Nanobody mutations against PurS

The target is the phosphoribosylformylglycinamidine synthase subunit PurS from Cyanobacteriota: MSQKFNSRVYVTLRPSVLDTAGTAVESGLHQLGYQGVENVRIGKYIELSITAANKEEADQQLHAMCDQLLANPVIENYCFELIPVEE

The starting nanobody, numbered sequentially along its chain, is: QVQLQESGGGLVQAGGSLRLSCAASGSTFGIPIMGWYRQAPGKQRELLASITIFGSTRYADSVKDRFTISRDNAKNTVYLQINSLKPEDTAVYYCNSSYGYTKHDEDQYWGQGTQVTVSS

Structure prediction before any mutation:
Amino acid sequence: MSQKFNSRVYVTLRPSVLDTAGTAVESGLHQLGYQGVENVRIGKYIELSITAANKEEADQQLHAMCDQLLANPVIENYCFELIPVEE
Amino acid sequence: QVQLQESGGGLVQAGGSLRLSCAASGSTFGIPIMGWYRQAPGKQRELLASITIFGSTRYADSVKDRFTISRDNAKNTVYLQINSLKPEDTAVYYCNSSYGYTKHDEDQYWGQGTQVTVSS
Repeated sequence: MSQKFNSRVYVTLRPSVLDTAGTAVESGLHQLGYQGVENVRIGKYIELSITAANKEEADQQLHAMCDQLLANPVIENYCFELIPVEE
Repeated sequence: QVQLQESGGGLVQAGGSLRLSCAASGSTFGIPIMGWYRQAPGKQRELLASITIFGSTRYADSVKDRFTISRDNAKNTVYLQINSLKPEDTAVYYCNSSYGYTKHDEDQYWGQGTQVTVSS
């Protein structure tokens, strides 16, 4: 039997990688008067559903998808949640 | 920039239990993943358990029936309950934290380790 899972995937730049989008947002916030803002970092939030035999298999597939496509392993790290969908 | 301090190790009889703690300090904002590893003399360091900031856990097959990981995000502390201990569990136990699942060692931090010795 297979089971459906919803997943929230969080992809972030490695701490050592320059975040030009974050820098631009920070500058914009300073222009709007929010001078106390610093260290703005922008990442990707990805929602998906996956069907697998169990949580362990879904977990393995998500790791593979992140390693192969959803995250760039050179500049990004990732984390995710798996939430079973009851049918 | 993250410092990890383990505690709770020691000498215990086979069949006994210990609770390990690891407190993180420094730049601990939103650490996505914390975990526990162990290394016996002459062996490679092995992952035992990890837990995400969302509470999702993973366990090595060898320990999943005996070990339980938990974390207190407000205290930046991770715990490992280790039950039904066997002499082969004797090792130095290390706390780990990381900014996500990563191939980069520099995005991970390690504690100094706490010795667990299981007798007889």

All structures and binding outcomes here are computational predictions, and none has been measured.

Problem 1. What happens when the nanobody is mutated from Ile33 to Phe and Tyr99 to Gln?

Solution. The design ranks worse, so the starting nanobody remains the parent sequence. Phe33 loses a faint contact with target Tyr78 and Cys79, and Gln99 only grazes target Pro15, where tyrosine packed. Binder Thr52 and Phe54 also leave target Cys79, so reduced packing may explain the loss.

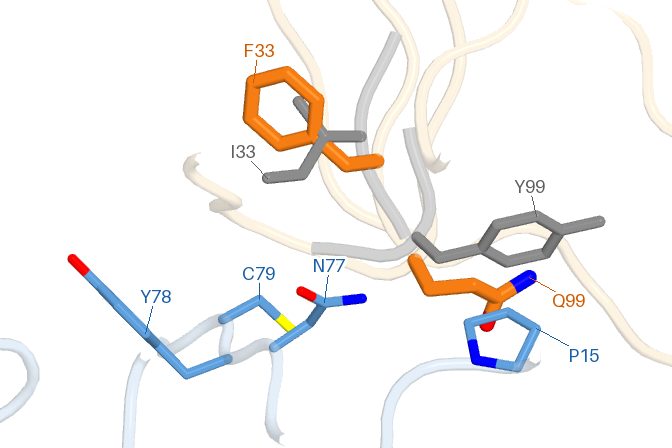
Tyr99 to Gln and Ile33 to Phe near target Pro15 and Cys79, with old side chains gray, new ones orange and target residues blue. Dashes in these pictures mark polar contacts in a single prediction; the text goes by what most predictions agree on, which may be fewer bonds.

Problem 2. How do Pro32 to Val and Thr102 to Ala fare?

Solution. The design scores level with the parent sequence, which stays. Valine packs against target Cys79 as proline did. Alanine gives up threonine's hydrogen bond to target Asn77 but packs against Asn77 and Tyr78, suggesting that this bond is dispensable.

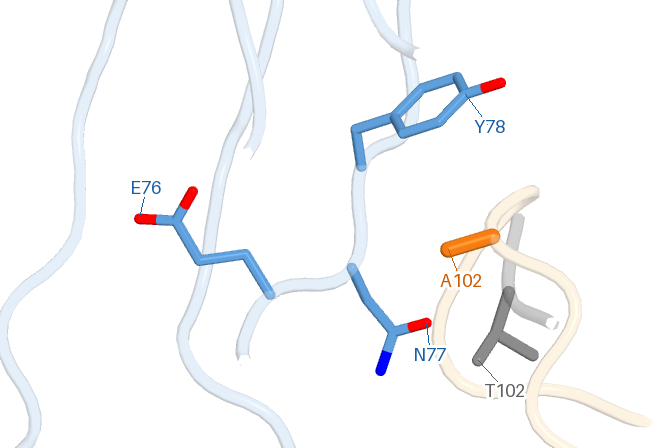
Thr102 to Ala beside target Asn77 and Tyr78.

Problem 3. What follows from Thr102 to Arg and His104 to Asp?

Solution. This is a predicted gain, and the design becomes the parent sequence. Arg102 reaches beyond target Asn77 to form a salt bridge with helical Asp67 and hydrogen bonds to the backbone of Ala71, Asn72 and Glu76. Asp104 trades histidine's packing and hydrogen bonds for a salt bridge with target Arg14, perhaps offsetting the nearby positive charge of Arg102.

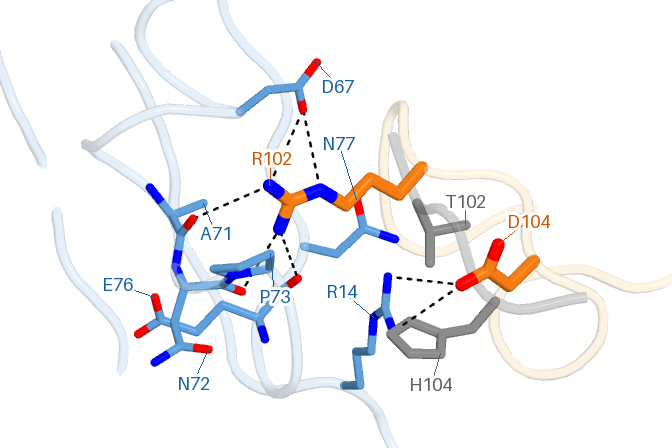
Thr102 to Arg and His104 to Asp among target Arg14, Asp67 and Glu76.

Problem 4. What is the effect of Tyr101 to Phe and Arg102 to Tyr?

Solution. The predicted effect is strongly negative, and both are discarded. Phe101 keeps the packing on target His63 and Tyr78 through Phe80, though its backbone bond to Asn77 goes. Tyr102 packs on target Pro73 and Tyr78 without arginine's salt bridge or hydrogen bonds, probably the larger cost.

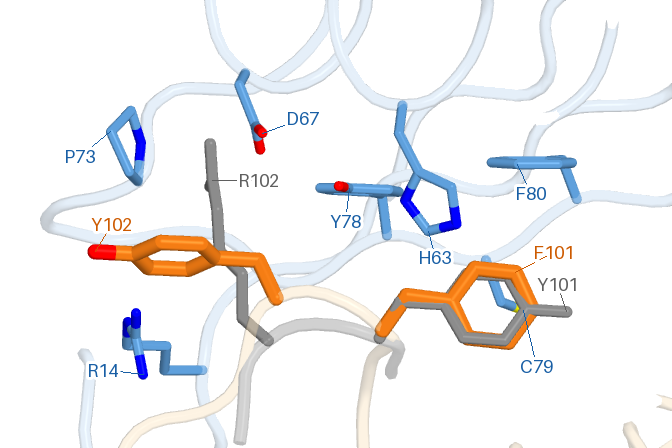
Arg102 to Tyr and Tyr101 to Phe near target Asp67, Pro73 and Tyr78.

Problem 5. How does a design with Gly100 to Tyr and Tyr101 to Gln rank?

Solution. It ranks far worse and is dropped. No reliable binding pose emerges, so contacts cannot explain the result. In the parent sequence, Gly100 lies against target Asn77 and Tyr78, where a large side chain might not fit.

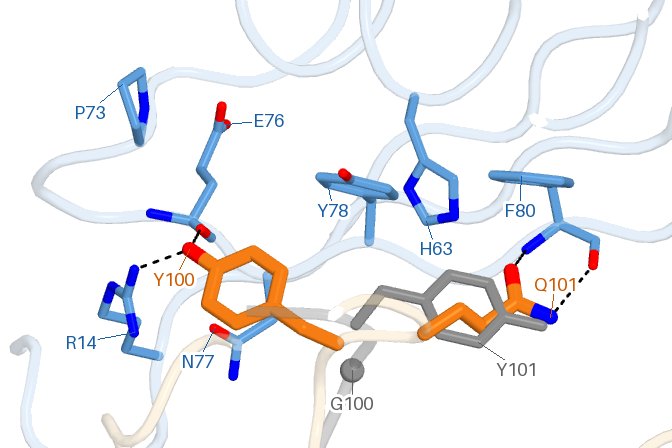
Tyr101 to Gln and Gly100 to Tyr near target His63, Asn77 and Tyr78.

Problem 6. What do Arg58 to Lys and Asp104 to Tyr do?

Solution. The design is expected to be a stronger binder and becomes the parent sequence. Lys58, in CDR2, keeps the salt bridge with target Asp59 and adds a hydrogen bond to His63. Tyr104 replaces the salt bridge to target Arg14 with packing on Arg14 and Asn77 and hydrogen bonds to the backbone of Pro73 and Glu76. Either mutation could account for the gain.

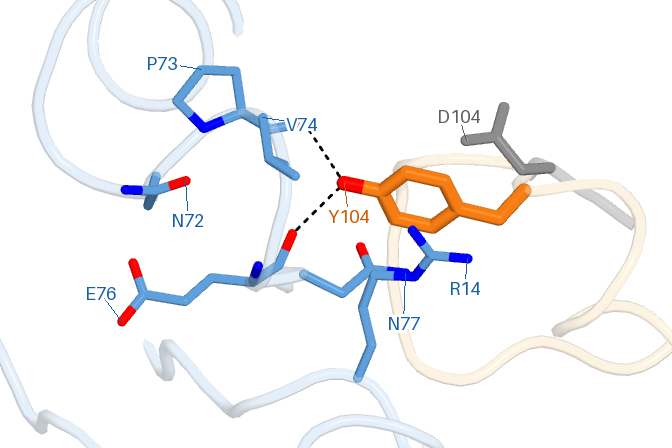
Asp104 to Tyr beside target Arg14, Pro73 and Glu76.

Problem 7. Where do Phe54 to Lys and Tyr101 to His place the design?

Solution. It scores far below the parent sequence, which stands. Lys54 touches target Glu81 but loses phenylalanine's packing on Tyr10 and Cys79. His101 keeps tyrosine's packing partners, but its hydrogen bonding shifts from target Asn77 to the Phe80 backbone. Smaller rings or flexible chains may cover this strand less well.

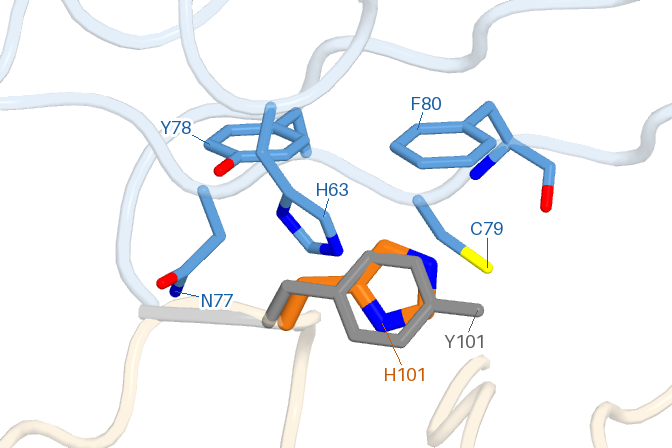
Tyr101 to His against target His63, Tyr78 and Phe80.

Problem 8. What is predicted for Phe54 to Ser and Arg102 to Lys?

Solution. A large loss is predicted, so neither is kept. Ser54 exchanges aromatic packing for a hydrogen bond to target Glu81. Lys102 only brushes the site that arginine filled. Charge alone seems insufficient, since lysine lacks arginine's broad, flat array of hydrogen bond donors.

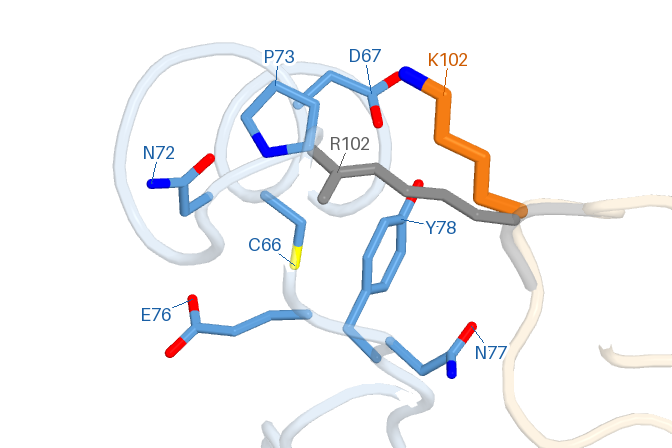
Arg102 to Lys near target Asp67, Asn72 and Glu76.

Problem 9. What comes of Ile33 to Glu and Tyr99 to Asp?

Solution. The predicted effect is neutral, leaving the parent sequence in place. Glu33 loses only a marginal contact with target Cys79. Asp99 still packs on target Pro15 and adds a hydrogen bond to Asn77, so this position apparently needs no aromatic ring.

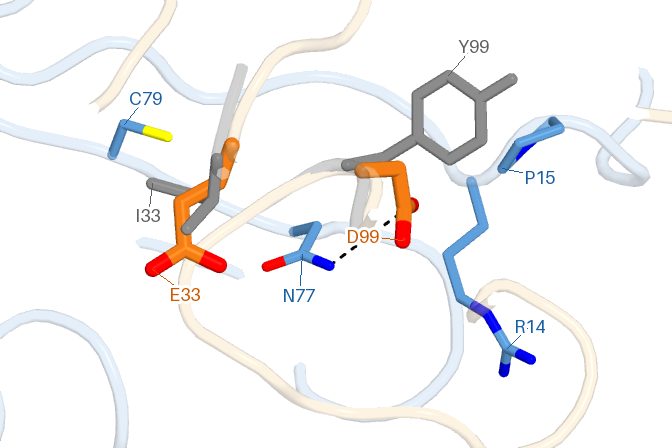
Tyr99 to Asp and Ile33 to Glu near target Pro15, Asn77 and Cys79.

Problem 10. How do Gly100 to Tyr and Arg102 to Lys compare with the parent sequence?

Solution. The design ranks far worse and is set aside, with no dependable pose to interpret. Crowding at binder position 100 could compound the loss of arginine's bonds around target Asp67.

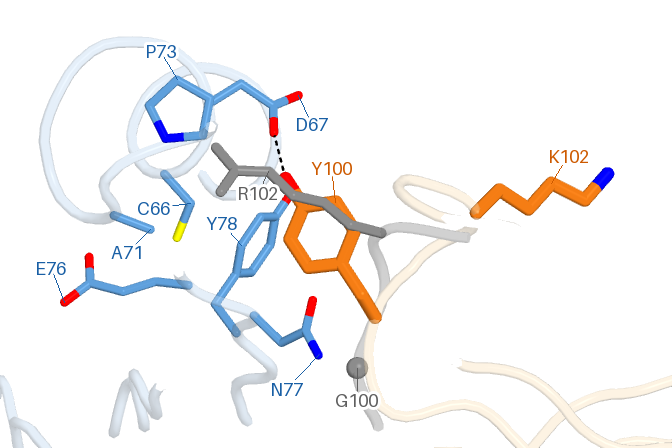
Arg102 to Lys and Gly100 to Tyr near target Asp67, Asn77 and Tyr78.

Problem 11. What results from Tyr101 to Ser and Tyr104 to Phe?

Solution. A much weaker binder is expected, and the parent sequence stays. Ser101 preserves the backbone pairing with target Tyr78 but no longer packs on His63, Cys79 or Phe80. Phe104 still packs on target Arg14 and Asn77 but, lacking a hydroxyl, loses the bonds to the Pro73 and Glu76 backbone.

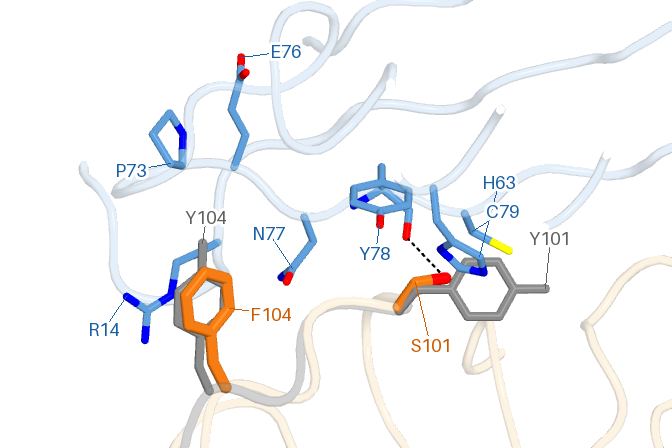
Tyr101 to Ser and Tyr104 to Phe near target Arg14, His63 and Tyr78.

Problem 12. How does the nanobody respond to Pro32 to Ile and Arg102 to Met?

Solution. The predicted effect is strongly negative, and neither carries forward. Ile32 packs more closely on target Cys79. Met102 rests on target Pro73 and Tyr78 but makes none of arginine's polar contacts, suggesting that a long nonpolar chain is a poor substitute.

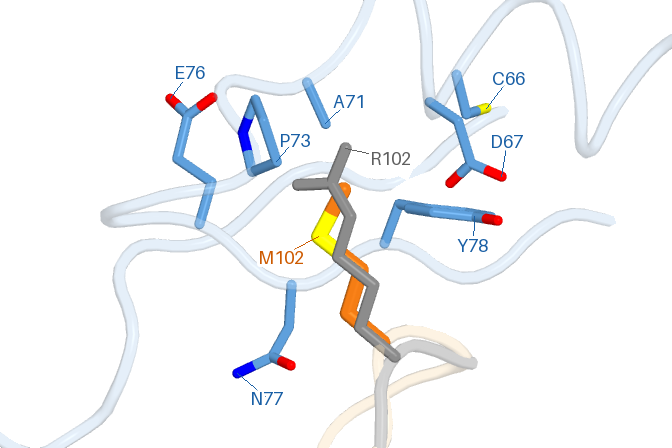
Arg102 to Met near target Asp67, Pro73 and Tyr78.

Problem 13. What happens with Tyr101 to His and Tyr104 to Arg?

Solution. The design scores far below the parent sequence and is discarded. His101 again keeps its packing but loses the backbone bond to target Asn77. Arg104 retains the bonds to the target's Pro73 and Glu76 backbone, yet brings positive charge close to Arg14, where repulsion may contribute.

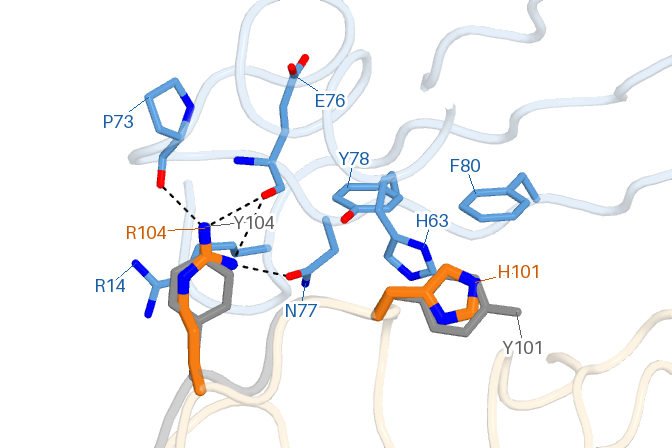
Tyr104 to Arg and Tyr101 to His near target Arg14, Glu76 and Tyr78.

Problem 14. What is the outcome of Ile33 to Phe and Gly100 to Lys?

Solution. It is a large predicted loss, so the parent sequence holds. The complex has no trustworthy pose. Phe33 allowed one in design 1, which points suspicion toward replacing Gly100.

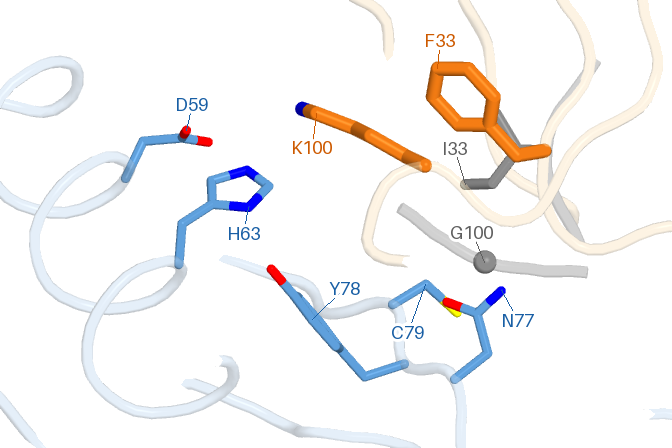
Gly100 to Lys and Ile33 to Phe, overlaid on the parent sequence's pose near target Asn77, Tyr78 and Cys79.

Problem 15. Where does a design with Tyr101 to Ser and Tyr104 to Leu rank?

Solution. It ranks far worse and is not kept. Ser101 bonds to the target's Tyr78 backbone but again gives up most of the ring's packing. Leu104 keeps only the packing on target Arg14. Binder Arg102 also loses backbone partners at target Cys66 and Asp67, hinting that its neighbors help position it.

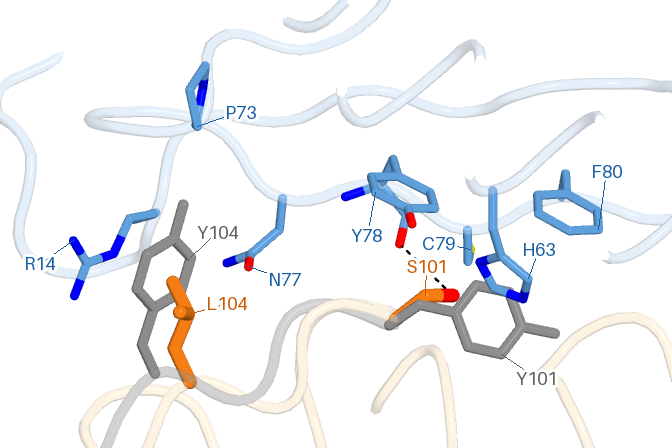
Tyr101 to Ser and Tyr104 to Leu near target Arg14, Tyr78 and Phe80.

Problem 16. What do Lys58 to Gly and Tyr101 to Asp change?

Solution. The design is expected to be a much weaker binder and is dropped. Gly58 has no side chain to bond with target Asp59 or His63. Asp101 loses target Phe80 and the backbone bond to Asn77, and puts a charge on a surface that seems to prefer a ring.

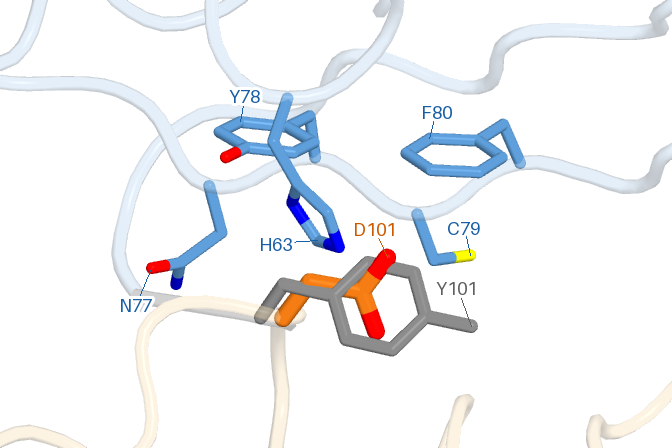
Tyr101 to Asp beside target His63, Tyr78 and Phe80.

Problem 17. What is the effect of Thr52 to Ser and Tyr99 to Glu?

Solution. The predicted effect is positive, and this design becomes the parent sequence. Ser52 gains a light touch on target Cys79, and binder Pro32 now packs there. Glu99 packs on target Pro15 just as tyrosine did. These small differences do not clearly explain the gain.

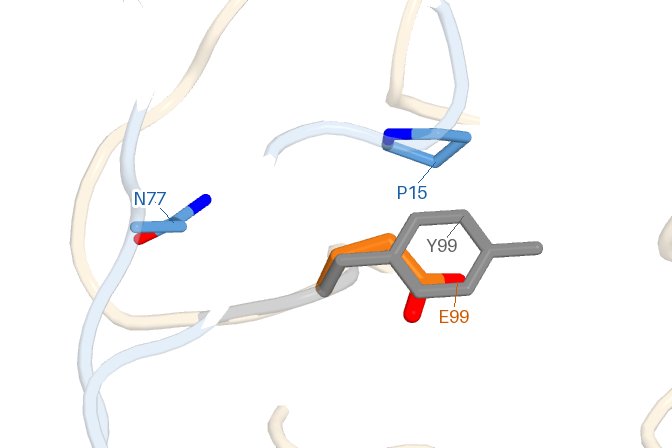
Tyr99 to Glu beside target Pro15 and Asn77.

Problem 18. How do Pro32 to Phe and Arg102 to Gly fare?

Solution. The design scores far below the parent sequence, which is retained. Phe32 packs on target Cys79 as proline did, while Gly102 loses the whole network around target Asp67. A new salt bridge from binder Glu99 to target Arg41 apparently cannot compensate.

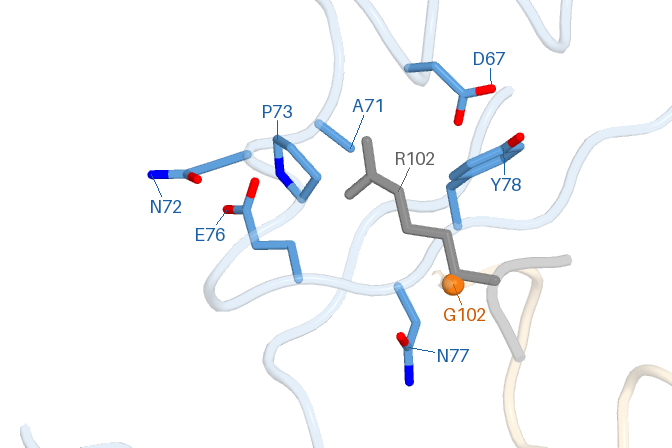
Arg102 to Gly near target Asp67, Asn72 and Asn77.

Problem 19. What follows from Gly100 to Leu and Arg102 to Phe?

Solution. A large loss is predicted, and both are discarded. As with every replacement of Gly100, no convincing pose appears. Glycine's small size or backbone flexibility may be needed, although it is never mutated alone.

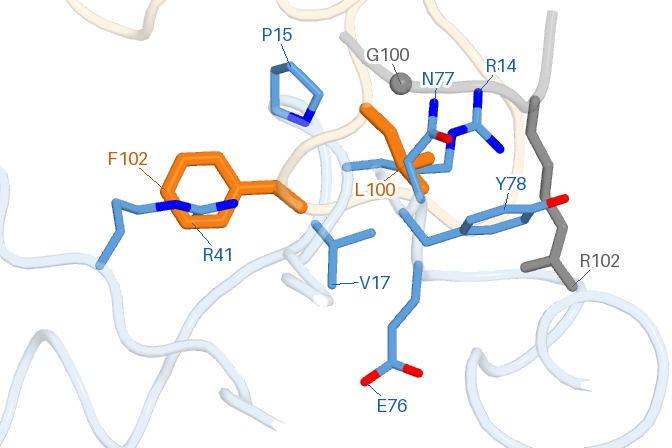
Arg102 to Phe and Gly100 to Leu, overlaid on the parent sequence's pose near target Arg14, Asn77 and Tyr78.

Design 17 is the best overall and ranks far better than the start. It carries Ser52, Lys58, Glu99, Arg102 and Tyr104 in a confidently predicted interface: QVQLQESGGGLVQAGGSLRLSCAASGSTFGIPIMGWYRQAPGKQRELLASISIFGSTKYADSVKDRFTISRDNAKNTVYLQINSLKPEDTAVYYCNSSEGYRKYDEDQYWGQGTQVTVSS

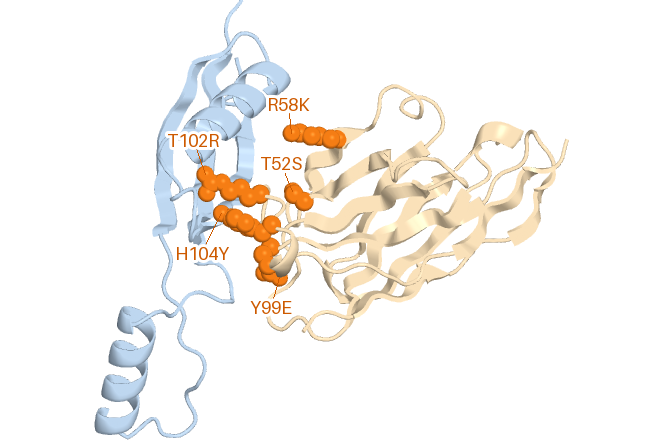
The final complex, with the target pale blue, the binder pale orange and mutated side chains as orange spheres.

The predictions favor a CDR3 built on Gly100, Tyr101 and Arg102. Glycine sits against the target strand, tyrosine pairs with the Tyr78 backbone while covering His63 and Phe80, and arginine bonds to Asp67 and the target backbone around it. At binder position 104 they favor tyrosine, which both packs and hydrogen bonds, while binder Glu106 and Asp107 pair with target Arg14.

In CDR2, the predictions favor an aromatic residue at 54 over target Tyr10 and Cys79, and a positive one at 58 facing target Asp59. Binder positions 32, 33 and 99 appear more tolerant. Because the mutations come in pairs, each preference is an inference, but the predictions argue against adding bulk at 100, replacing Tyr101 or Arg102, removing the ring at 54, or placing positive charge at 104.